Researcher: The target is the UPF0250 protein Sfri_0694 from Shewanella frigidimarina: MLNTTFDQVMEFPNSCPFKVIGDADDTLADRVVAVAQQLAPGDYVPSVKASSKGSYYSVTIRITVTSKEHIEKAYIDLAAIEGVKRVL

The starting design is an antibody Fv: VH: EVQLVESGGGLVQPGRSLRLSCAASGFTFSDYYMNWVRQAPGKGLEWVSGINRIGVVPSYADSVQGRFTISRDNGKNSLYLQMNSLRAEDTALYFCAKEYGDDDYFNPGLVWGQGTMVTVSS VL: QSELTQPRSVSGSPGQSVTISCTGSSSLFKNSFEVHWYQQHPGKAPKLLISGNDDRASGVPDRFSGSKSGNTASLTISGLQAEDEADYYCQSYDSKIKGFVFGTGTDVTVL

Structure prediction before any mutation:
């Protein structure tokens, strides 16, 4: 169990960036925002970038998180989006 | 310049534990995912574990799941690997590895330390 | 762990070309990112040669080139030199295990 060191080095609330990488799909950003709204209701302006060959999109979104558990849930929920390969 | 300095390797008996450390410098440690990769003598590279920028949601190779724990302390610019229930097949040079990339990171390559040797033998 | 298969060894004479293949399953490459290549001399840490399938890392000679087509990535060394004798590994990311996968490694010999 290693979560206590994590709690000690981070202050909350915190605006954390999340970079969601998935298959190139024009609906990805909207699906990421929908998950972010469930995690923390707010106004979101995601940025979207395509990979050099166009196979992937990277959606960057900042979510205000209130605890270590909130961050962990954000990673889990964003990673569960269909077509998502990695959450950074 | 990026520097990754591993330590904590040594000779241990099967069933025992070791903790590896990696001291990082020359970059903003908290901006990057970190990994451990190992190489058994005369063998290829095997990814062991990775951890995100914040130190949550770690991932592990099947061969070490449940026995190894990756962690980081961003205040100390340090990455750790707690290795429990060591087996002979864990014998390897263990590399600390920084993921290469920045804000549009689609293709995570690695920058490597020099490694620390772990030998598990009776 | 998922598999990226490389030939065990390749060889060539100085000045010639060798090509190292890195083959993954279609399910791996459907779900994986682009491929990196590393050079490893004996007793040394791996060094990044090629990122993103075909982009040479800083300081890497232009005799090293990479490509990827279908389920196979390739590293080509043109104008083979004695110092190119080393082990070479491809690497990608596997989203199913949320971790990296390395190729089986190729020993390049300069005759």
């Amino acid at each position: 169990m290693l979560n206590t060191t994590f709690d000690q080095v981070m202050e909350f609330p915190n605006s954390c960036p999340f970079k969601v990488i998935g298959d190139a799909d024009d609906t990805l950003a909207d699906r990421v925002v929908a998950v972010a709204q469930q995690l923390a209701p707010g106004d979101y302006v995601p940025s979207v970038k395509a990979s050099s060959k166009g196979s992937y999109y990277s959606v960057t979104i900042r979510i205000t998180v209130t605890s270590k558990e909130h961050i962990e849930k954000a990673y889990i929920d964003l990673a569960a989006i269909e077509g998502v390969k990695r959450v950074l | 310049e990026v520097q990754l300095v591993e330590s904590g390797g040594g000779l241990v008996q099967p069933g025992r534990s070791l903790r590896l450390s990696c001291a990082a410098s020359g970059f903003t440690f908290s901006d990057y995912y970190m990994n451990w990769v190992r190489q058994a003598p005369g063998k290829g590279l095997e990814w062991v574990s990775g951890i995100n920028r914040i130190g949550v949601v770690p991932s592990y190779a099947d061969s070490v799941q449940g026995r190894f724990t990756i962690s980081r302390d961003n205040g100390k610019n340090s990455l750790y690997l707690q290795m429990n229930s060591l087996r002979a097949e864990d014998t390897a040079l263990y590399f600390c590895a920084k993921e290469y990339g920045d804000d549009d990171y689609f293709n995570p390559g690695l920058v490597w330390g020099q490694g620390t040797m772990v030998t598990v033998s009776s | 762990q998922s598999e990226l298969t490389q030939p065990r060894s390749v060889s060539g004479s100085p000045g010639q070309s060798v090509t190292i293949s890195c083959t993954g399953s279609s399910s791996l490459f459907k779900n994986s990112f682009e491929v990196h290549w590393y050079q490893q001399h004996p007793g040394k840490a791996p060094k990044l040669l090629i990122s993103g399938n075909d982009d040479r890392a800083s300081g890497v000679p232009d005799r090293f080139s990479g490509s990827k087509s279908g389920n196979t990535a390739s590293l080509t060394i043109s104008g083979l030199q004695a110092e190119d004798e080393a082990d070479y590994y491809c690497q990608s990311y596997d989203s199913k295990i949320k971790g990296f996968v390395f190729g089986t490694g190729t020993d390049v010999t300069v005759l």

How does it sit?

Modeller: All structures and binding effects here are computed predictions, not experimental findings. Numbering is sequential along each chain; binder residues are marked VH or VL, and unmarked residues are the target's.

CDR-H2 rests against the helix carrying Ile71, Glu72 and Tyr75. In CDR-H3, VH Phe106 lies across the strands around Ile21 and Tyr56. VH Tyr33 in CDR-H1 holds the target's C-terminal strand, while acidic side chains pair with Lys49, Lys53 and Arg86.

Researcher: VH Phe106 covers that strand surface, VL Asn31 hydrogen-bonds to Lys85, VL Asp54 pairs with Lys53, and VL Phe100 grazes Arg86. If we make VH F106T with VL N31D/D54Q/F100E, do we lose affinity?

Modeller: No, predicted affinity is kept, and the start remains the running best. The pose shifts, the threonine meets only Tyr56 and Lys85, and VL Gln54 and VL Glu100 find no lasting partner. New contacts elsewhere may compensate.

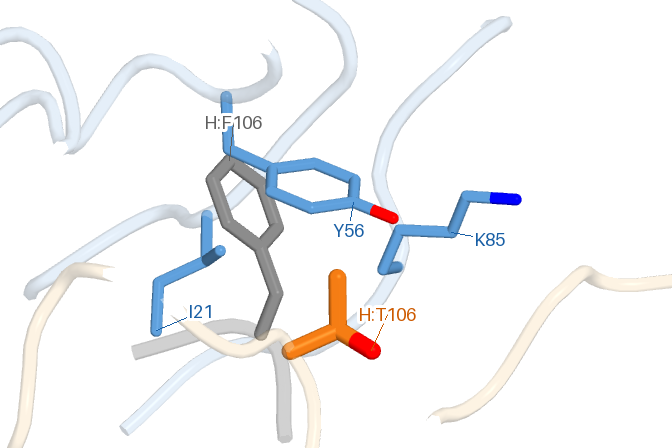
VH F106T near Ile21, Tyr56 and Lys85, with the old binder laid onto the new pose, the old side chain gray, the new orange and target residues blue. These views use one predicted model apiece and draw its polar contacts as dashes; the text follows the consensus of the predictions, so the two can differ.

Researcher: VH Asp104 in CDR-H3 forms a salt bridge with Lys49. What is your verdict on VH D104S: a help, a hindrance, or neither?

Modeller: Neither, by prediction, so it is not kept. Serine makes no persistent contact, suggesting that the bridge adds little here, as is common when water competes for the charges.

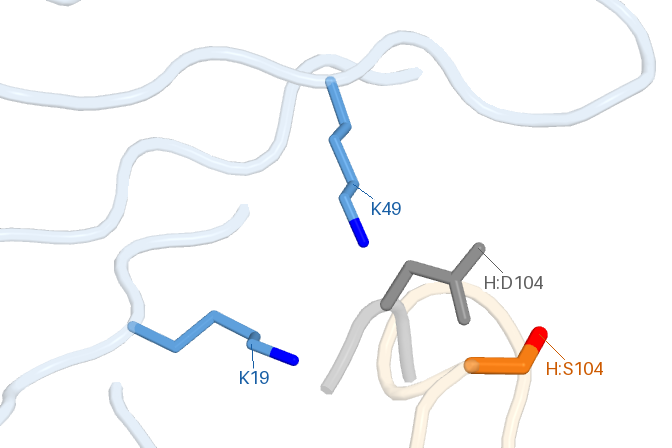
VH D104S beside Lys19 and Lys49.

Researcher: VH Val56 touches Lys68, Glu72 and Tyr75, while VL Lys30 and VL Ser32 make backbone hydrogen bonds to Lys85 and Tyr56. Is VH V56A/D104S with VL K30E/S32G a downgrade from the running best?

Modeller: No, it is modelled as a lateral move and is not adopted. Alanine gives up the helix contacts, but the binder shifts and VH Ile54 reaches Tyr75, perhaps offsetting the loss.

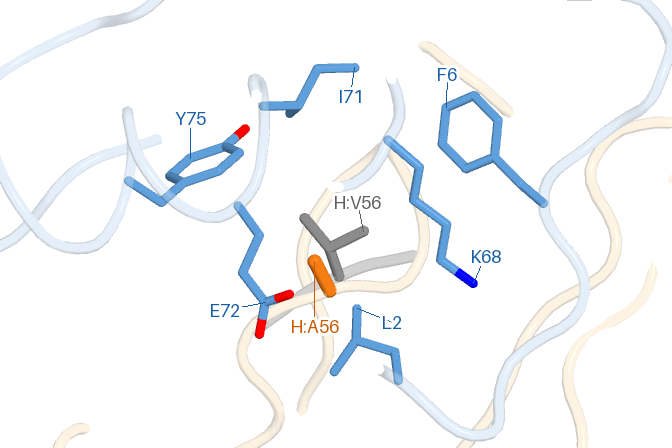
VH V56A with Lys68, Glu72 and Tyr75.

Researcher: VH Val57 in CDR-H2 leans on Tyr75. Does VH V57F make the association less stable?

Modeller: Probably, according to the prediction, so valine stays. Phenylalanine reaches Ile76 as well, but VH Tyr33 loses its bond to the Val87 backbone. The larger ring may disturb the fit nearby.

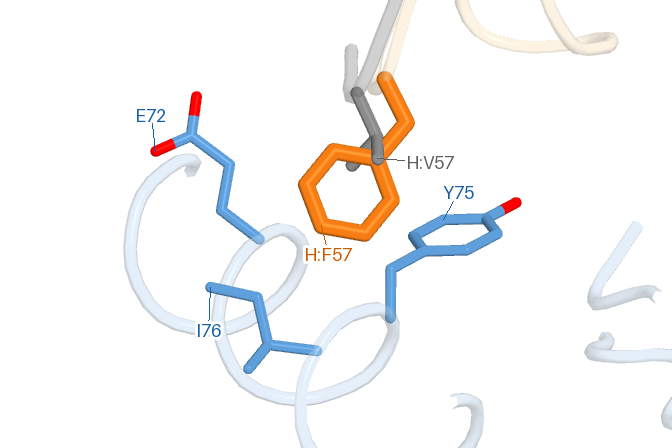
VH V57F beside Glu72, Tyr75 and Ile76.

Researcher: VH Ile54, in the same loop, touches Phe6 and Ile71. Say we engineer in VH I54M: gain, loss, or no real change?

Modeller: A predicted gain, giving a new running best. Methionine contacts Cys16, Pro17, Phe18, Ile71 and Tyr75. Its longer, flexible side chain plausibly fits this hydrophobic patch better in this pose.

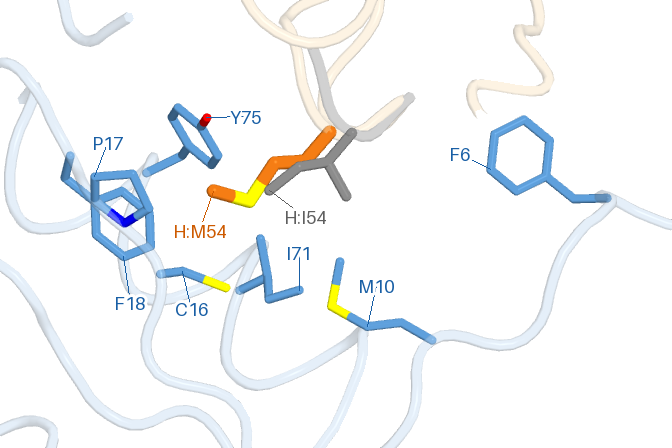
VH I54M among Phe6, Cys16, Pro17, Phe18, Ile71 and Tyr75.

Researcher: VH Glu99 pairs with Arg86; VH Gly55, VH Asp104 and VL Glu34 currently have no regular partners. Is binding impaired by VH G55Y/E99D/D104Y with VL E34W?

Modeller: Yes, predicted binding is severely impaired, and the variant is dropped. No reliable pose emerges, so contacts cannot explain it. Shortening the acid facing Arg86 or adding three bulky aromatics could be responsible.

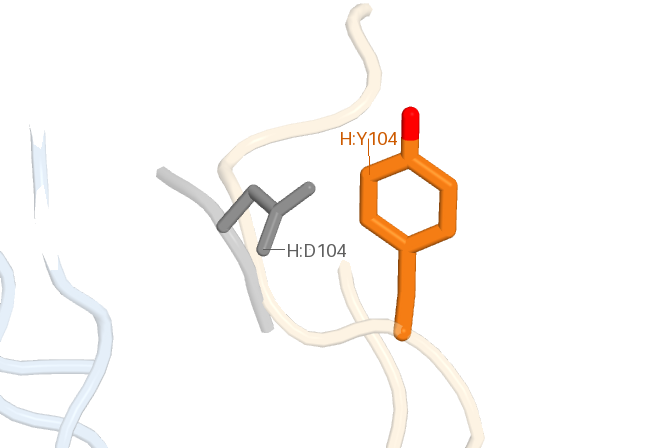
VH D104Y, with the old binder laid onto the new pose.

Researcher: Neither VH Pro58 in CDR-H2 nor VH Asn107 in CDR-H3 consistently touches the target. If we make VH P58A/N107L, do we lose affinity?

Modeller: Yes, predicted affinity falls, so the running best stands. Neither replacement engages the target, yet the pose moves, separating VH Met54 from Cys16 and VH Val56 from Tyr75. Removing proline might loosen CDR-H2, though that change is not isolated.

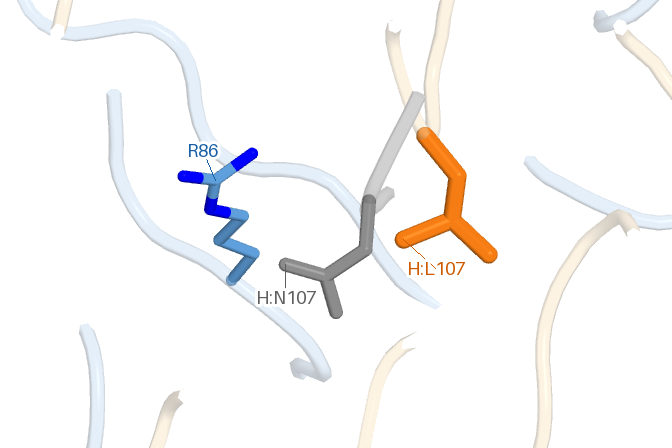
VH N107L near Arg86.

Researcher: VH Met54 occupies its hydrophobic patch, while VH Gly101, VH Asn107 and VL Ile97 lack steady contacts. Your verdict on VH M54I/G101Q/N107L with VL I97L: help, hindrance, or neither?

Modeller: A help in the predictions, and all four carry forward. In a shifted pose, the restored isoleucine meets Glu72 and Tyr75, VH Gln101 rests on Leu88, and VH Arg53 hydrogen-bonds to Tyr75. Neither new leucine has a lasting contact. The benefit may come from this reseating, with no single change earning the credit.

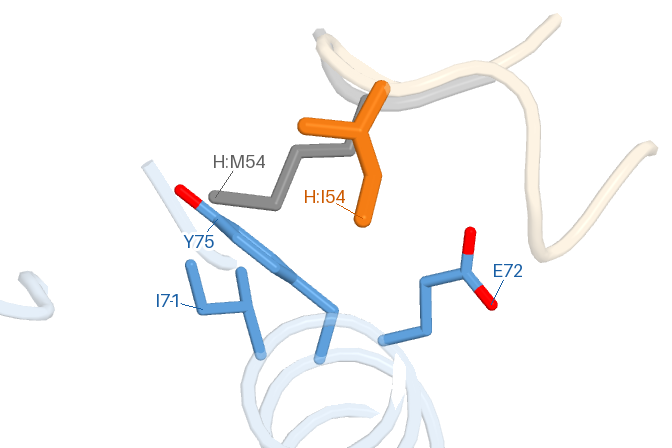
VH M54I near Ile71, Glu72 and Tyr75, with the old binder laid onto the new pose.

Researcher: VH Asp104 now lies against Ser52, making backbone hydrogen bonds, and VL Glu34 touches Tyr56. Should VH D104S with VL E34D count as a downgrade?

Modeller: Yes, a predicted downgrade, and it is set aside. Serine lets go of Ser52, although the shorter acid still meets Tyr56. The binder moves and CDR-L3 loses hydrogen bonds to the Lys85 and Ala79 backbones, which may explain the cost.

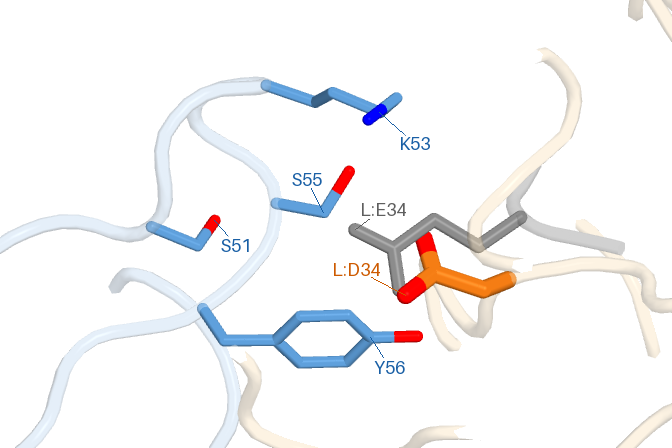
VL E34D with Ser51, Lys53, Ser55 and Tyr56.

Researcher: At that same Ser52 contact, does VH D104A alone make the association less stable?

Modeller: No, computed stability is about the same, and aspartate stays. Alanine only brushes the Ser51 to Lys53 loop and Tyr56 as the pose adjusts. Again, this acid looks dispensable.

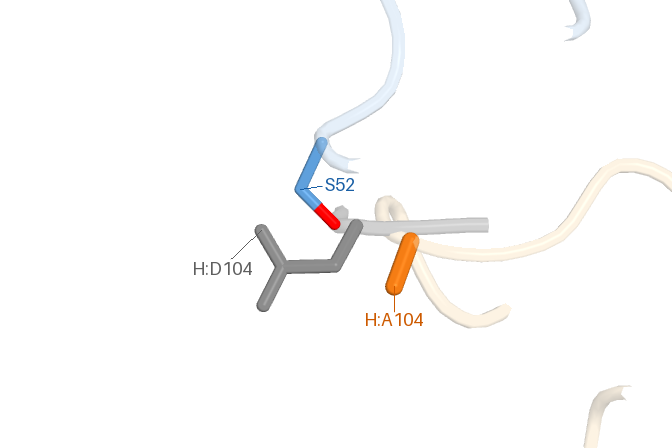
VH D104A beside Ser52.

Researcher: VH Val57 now sits against Ile76 and Ala79, and VH Glu99 still pairs with Arg86. Say we introduce VH V57W/E99W: gain, loss, or no real change?

Modeller: A large predicted loss, so neither is kept. There is no trustworthy pose to inspect. Tryptophan cannot replace the salt bridge and could crowd either site, but the two effects cannot be separated.

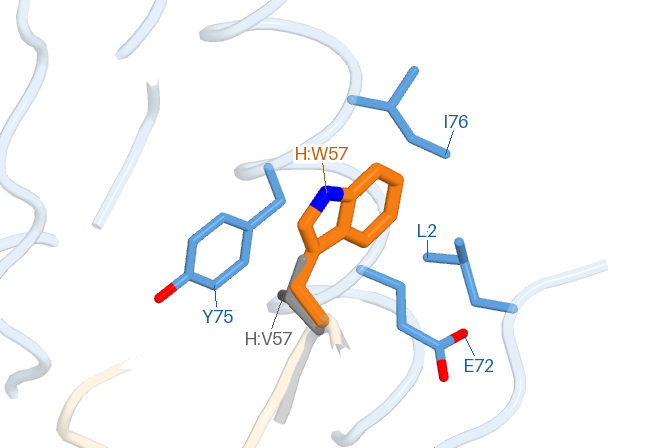
VH V57W near Glu72, Tyr75 and Ile76, with the old binder laid onto the new pose.

Researcher: In CDR-H3, VH Tyr105 just grazes Ser52 and VH Gly109 has no stable contact. Is binding impaired by VH Y105D/G109I?

Modeller: Not at all; predicted binding is enhanced, and this becomes the running best. VH Asp105 hydrogen-bonds to Ser52, and VH Asp104 regains its bridge to Lys49. A small acid plausibly suits this polar, lysine-flanked loop, though the isoleucine, without a steady contact itself, could help by shaping CDR-H3.

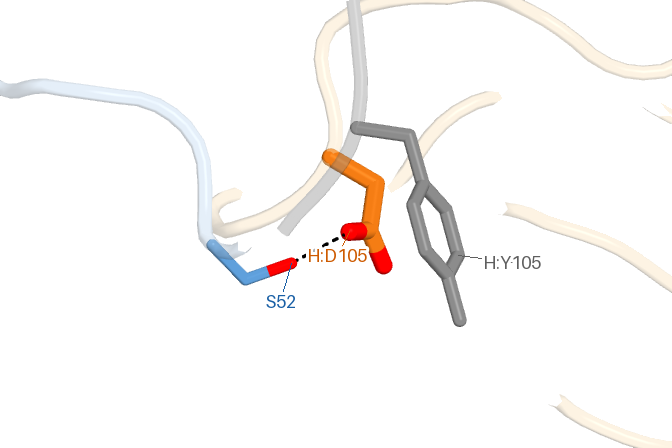
VH Y105D beside Ser52.

Researcher: VH Tyr33 covers Arg86 through Leu88, VL Asn31 bonds to the Ala24 backbone, VL Glu34 meets Lys53 and Ser55, and VL Phe100 rests on Arg86. If we make VH Y33D with VL N31D/E34D/F100Q, do we lose affinity?

Modeller: Yes, modelled affinity falls, and none is retained. VH Asp33 pairs with Arg86 and VL Asp34 still bonds to Ser55, but VL Asp31 disengages and VL Gln100 scarcely reaches Arg86. Losing two aromatic rings around that arginine may outweigh the new salt bridge.

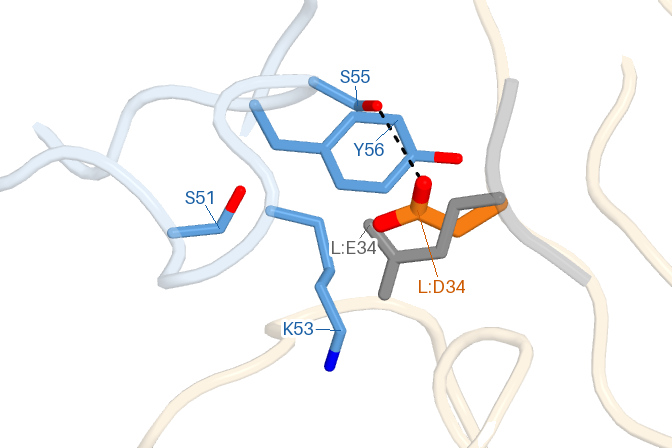
VL E34D among Ser51, Lys53, Ser55 and Tyr56.

Researcher: VH Asp103 makes a backbone hydrogen bond to Lys49, and VL Ser92 in CDR-L3 skims Tyr56. Is VH D103Q with VL S92D a downgrade?

Modeller: Yes, a slight one by prediction, leaving the running best unchanged. Glutamine only brushes Lys19 and Lys49, and the new aspartate finds no partner. The shifted pose also costs VH Asp104 its backbone bond with Ser52, suggesting a looser CDR-H3 fit.

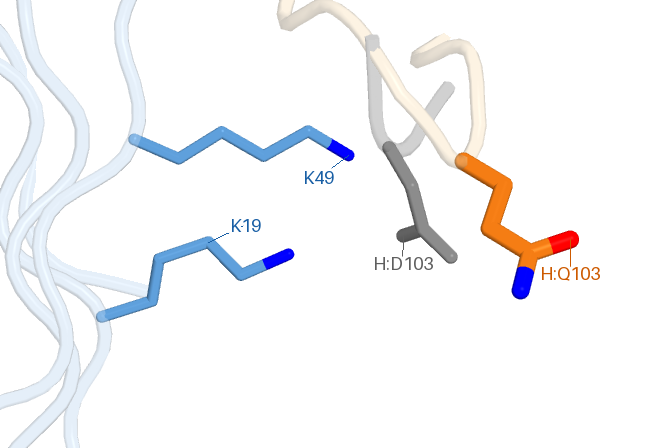
VH D103Q near Lys19 and Lys49.

Researcher: Besides covering the terminal strand, VH Tyr33 hydrogen-bonds to the Val87 backbone. Your verdict on VH Y33D alone: help, hindrance, or neither?

Modeller: A predicted hindrance, so tyrosine stays. Aspartate bridges to Arg86 but gives up both the packing and the backbone bond. With the change isolated, the likely lesson is that the ring and its hydroxyl matter more here than another negative charge.

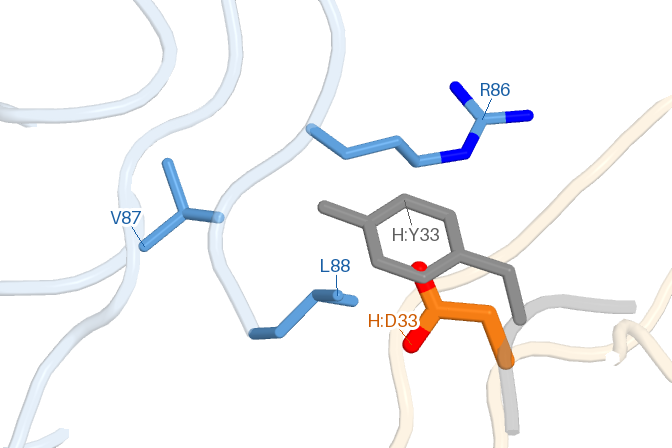
VH Y33D with Arg86, Val87 and Leu88.

Researcher: Which design is best overall?

Modeller: The one carrying VH G101Q/Y105D/N107L/G109I and VL I97L. It is predicted to bind far better than the start, with a confidently modelled interface: VH: EVQLVESGGGLVQPGRSLRLSCAASGFTFSDYYMNWVRQAPGKGLEWVSGINRIGVVPSYADSVQGRFTISRDNGKNSLYLQMNSLRAEDTALYFCAKEYQDDDDFLPILVWGQGTMVTVSS VL: QSELTQPRSVSGSPGQSVTISCTGSSSLFKNSFEVHWYQQHPGKAPKLLISGNDDRASGVPDRFSGSKSGNTASLTISGLQAEDEADYYCQSYDSKLKGFVFGTGTDVTVL

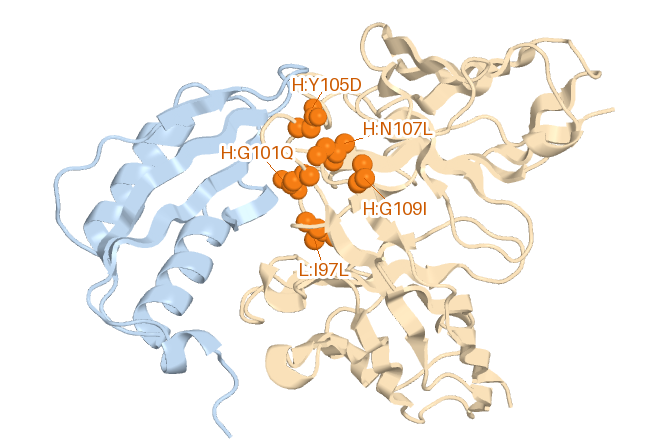
The whole final complex, with the target pale blue, the binder pale orange and side chains that differ from the start as orange spheres.

Researcher: What does this target want from a binder?

Modeller: The predictions favor aromatic packing together with an acid around Arg86: VH Tyr33, VL Tyr93 and VL Phe100, plus VH Glu99. The evidence is clearest for VH Tyr33. Both variants replacing VH Glu99 fare far worse, although both also add bulk elsewhere.

Along the helix from Glu72 to Ala79, they favor moderately sized hydrophobic side chains: isoleucine or methionine at VH 54, depending on the pose, and valine at VH 57.

From Lys49 to Ser55, they favor acidic, hydrogen-bonding partners, including VH Asp105, VL Glu34, VL Asp54 and VL Asp55, though individual salt bridges can be expendable. VH Phe106 covers the neighbouring strands, yet one combined variant tolerates threonine there.

They argue against large aromatics at VH 57 and against trading VH Tyr33 for extra charge. Positions without target contacts also deserve care, since changing them can move the whole interface.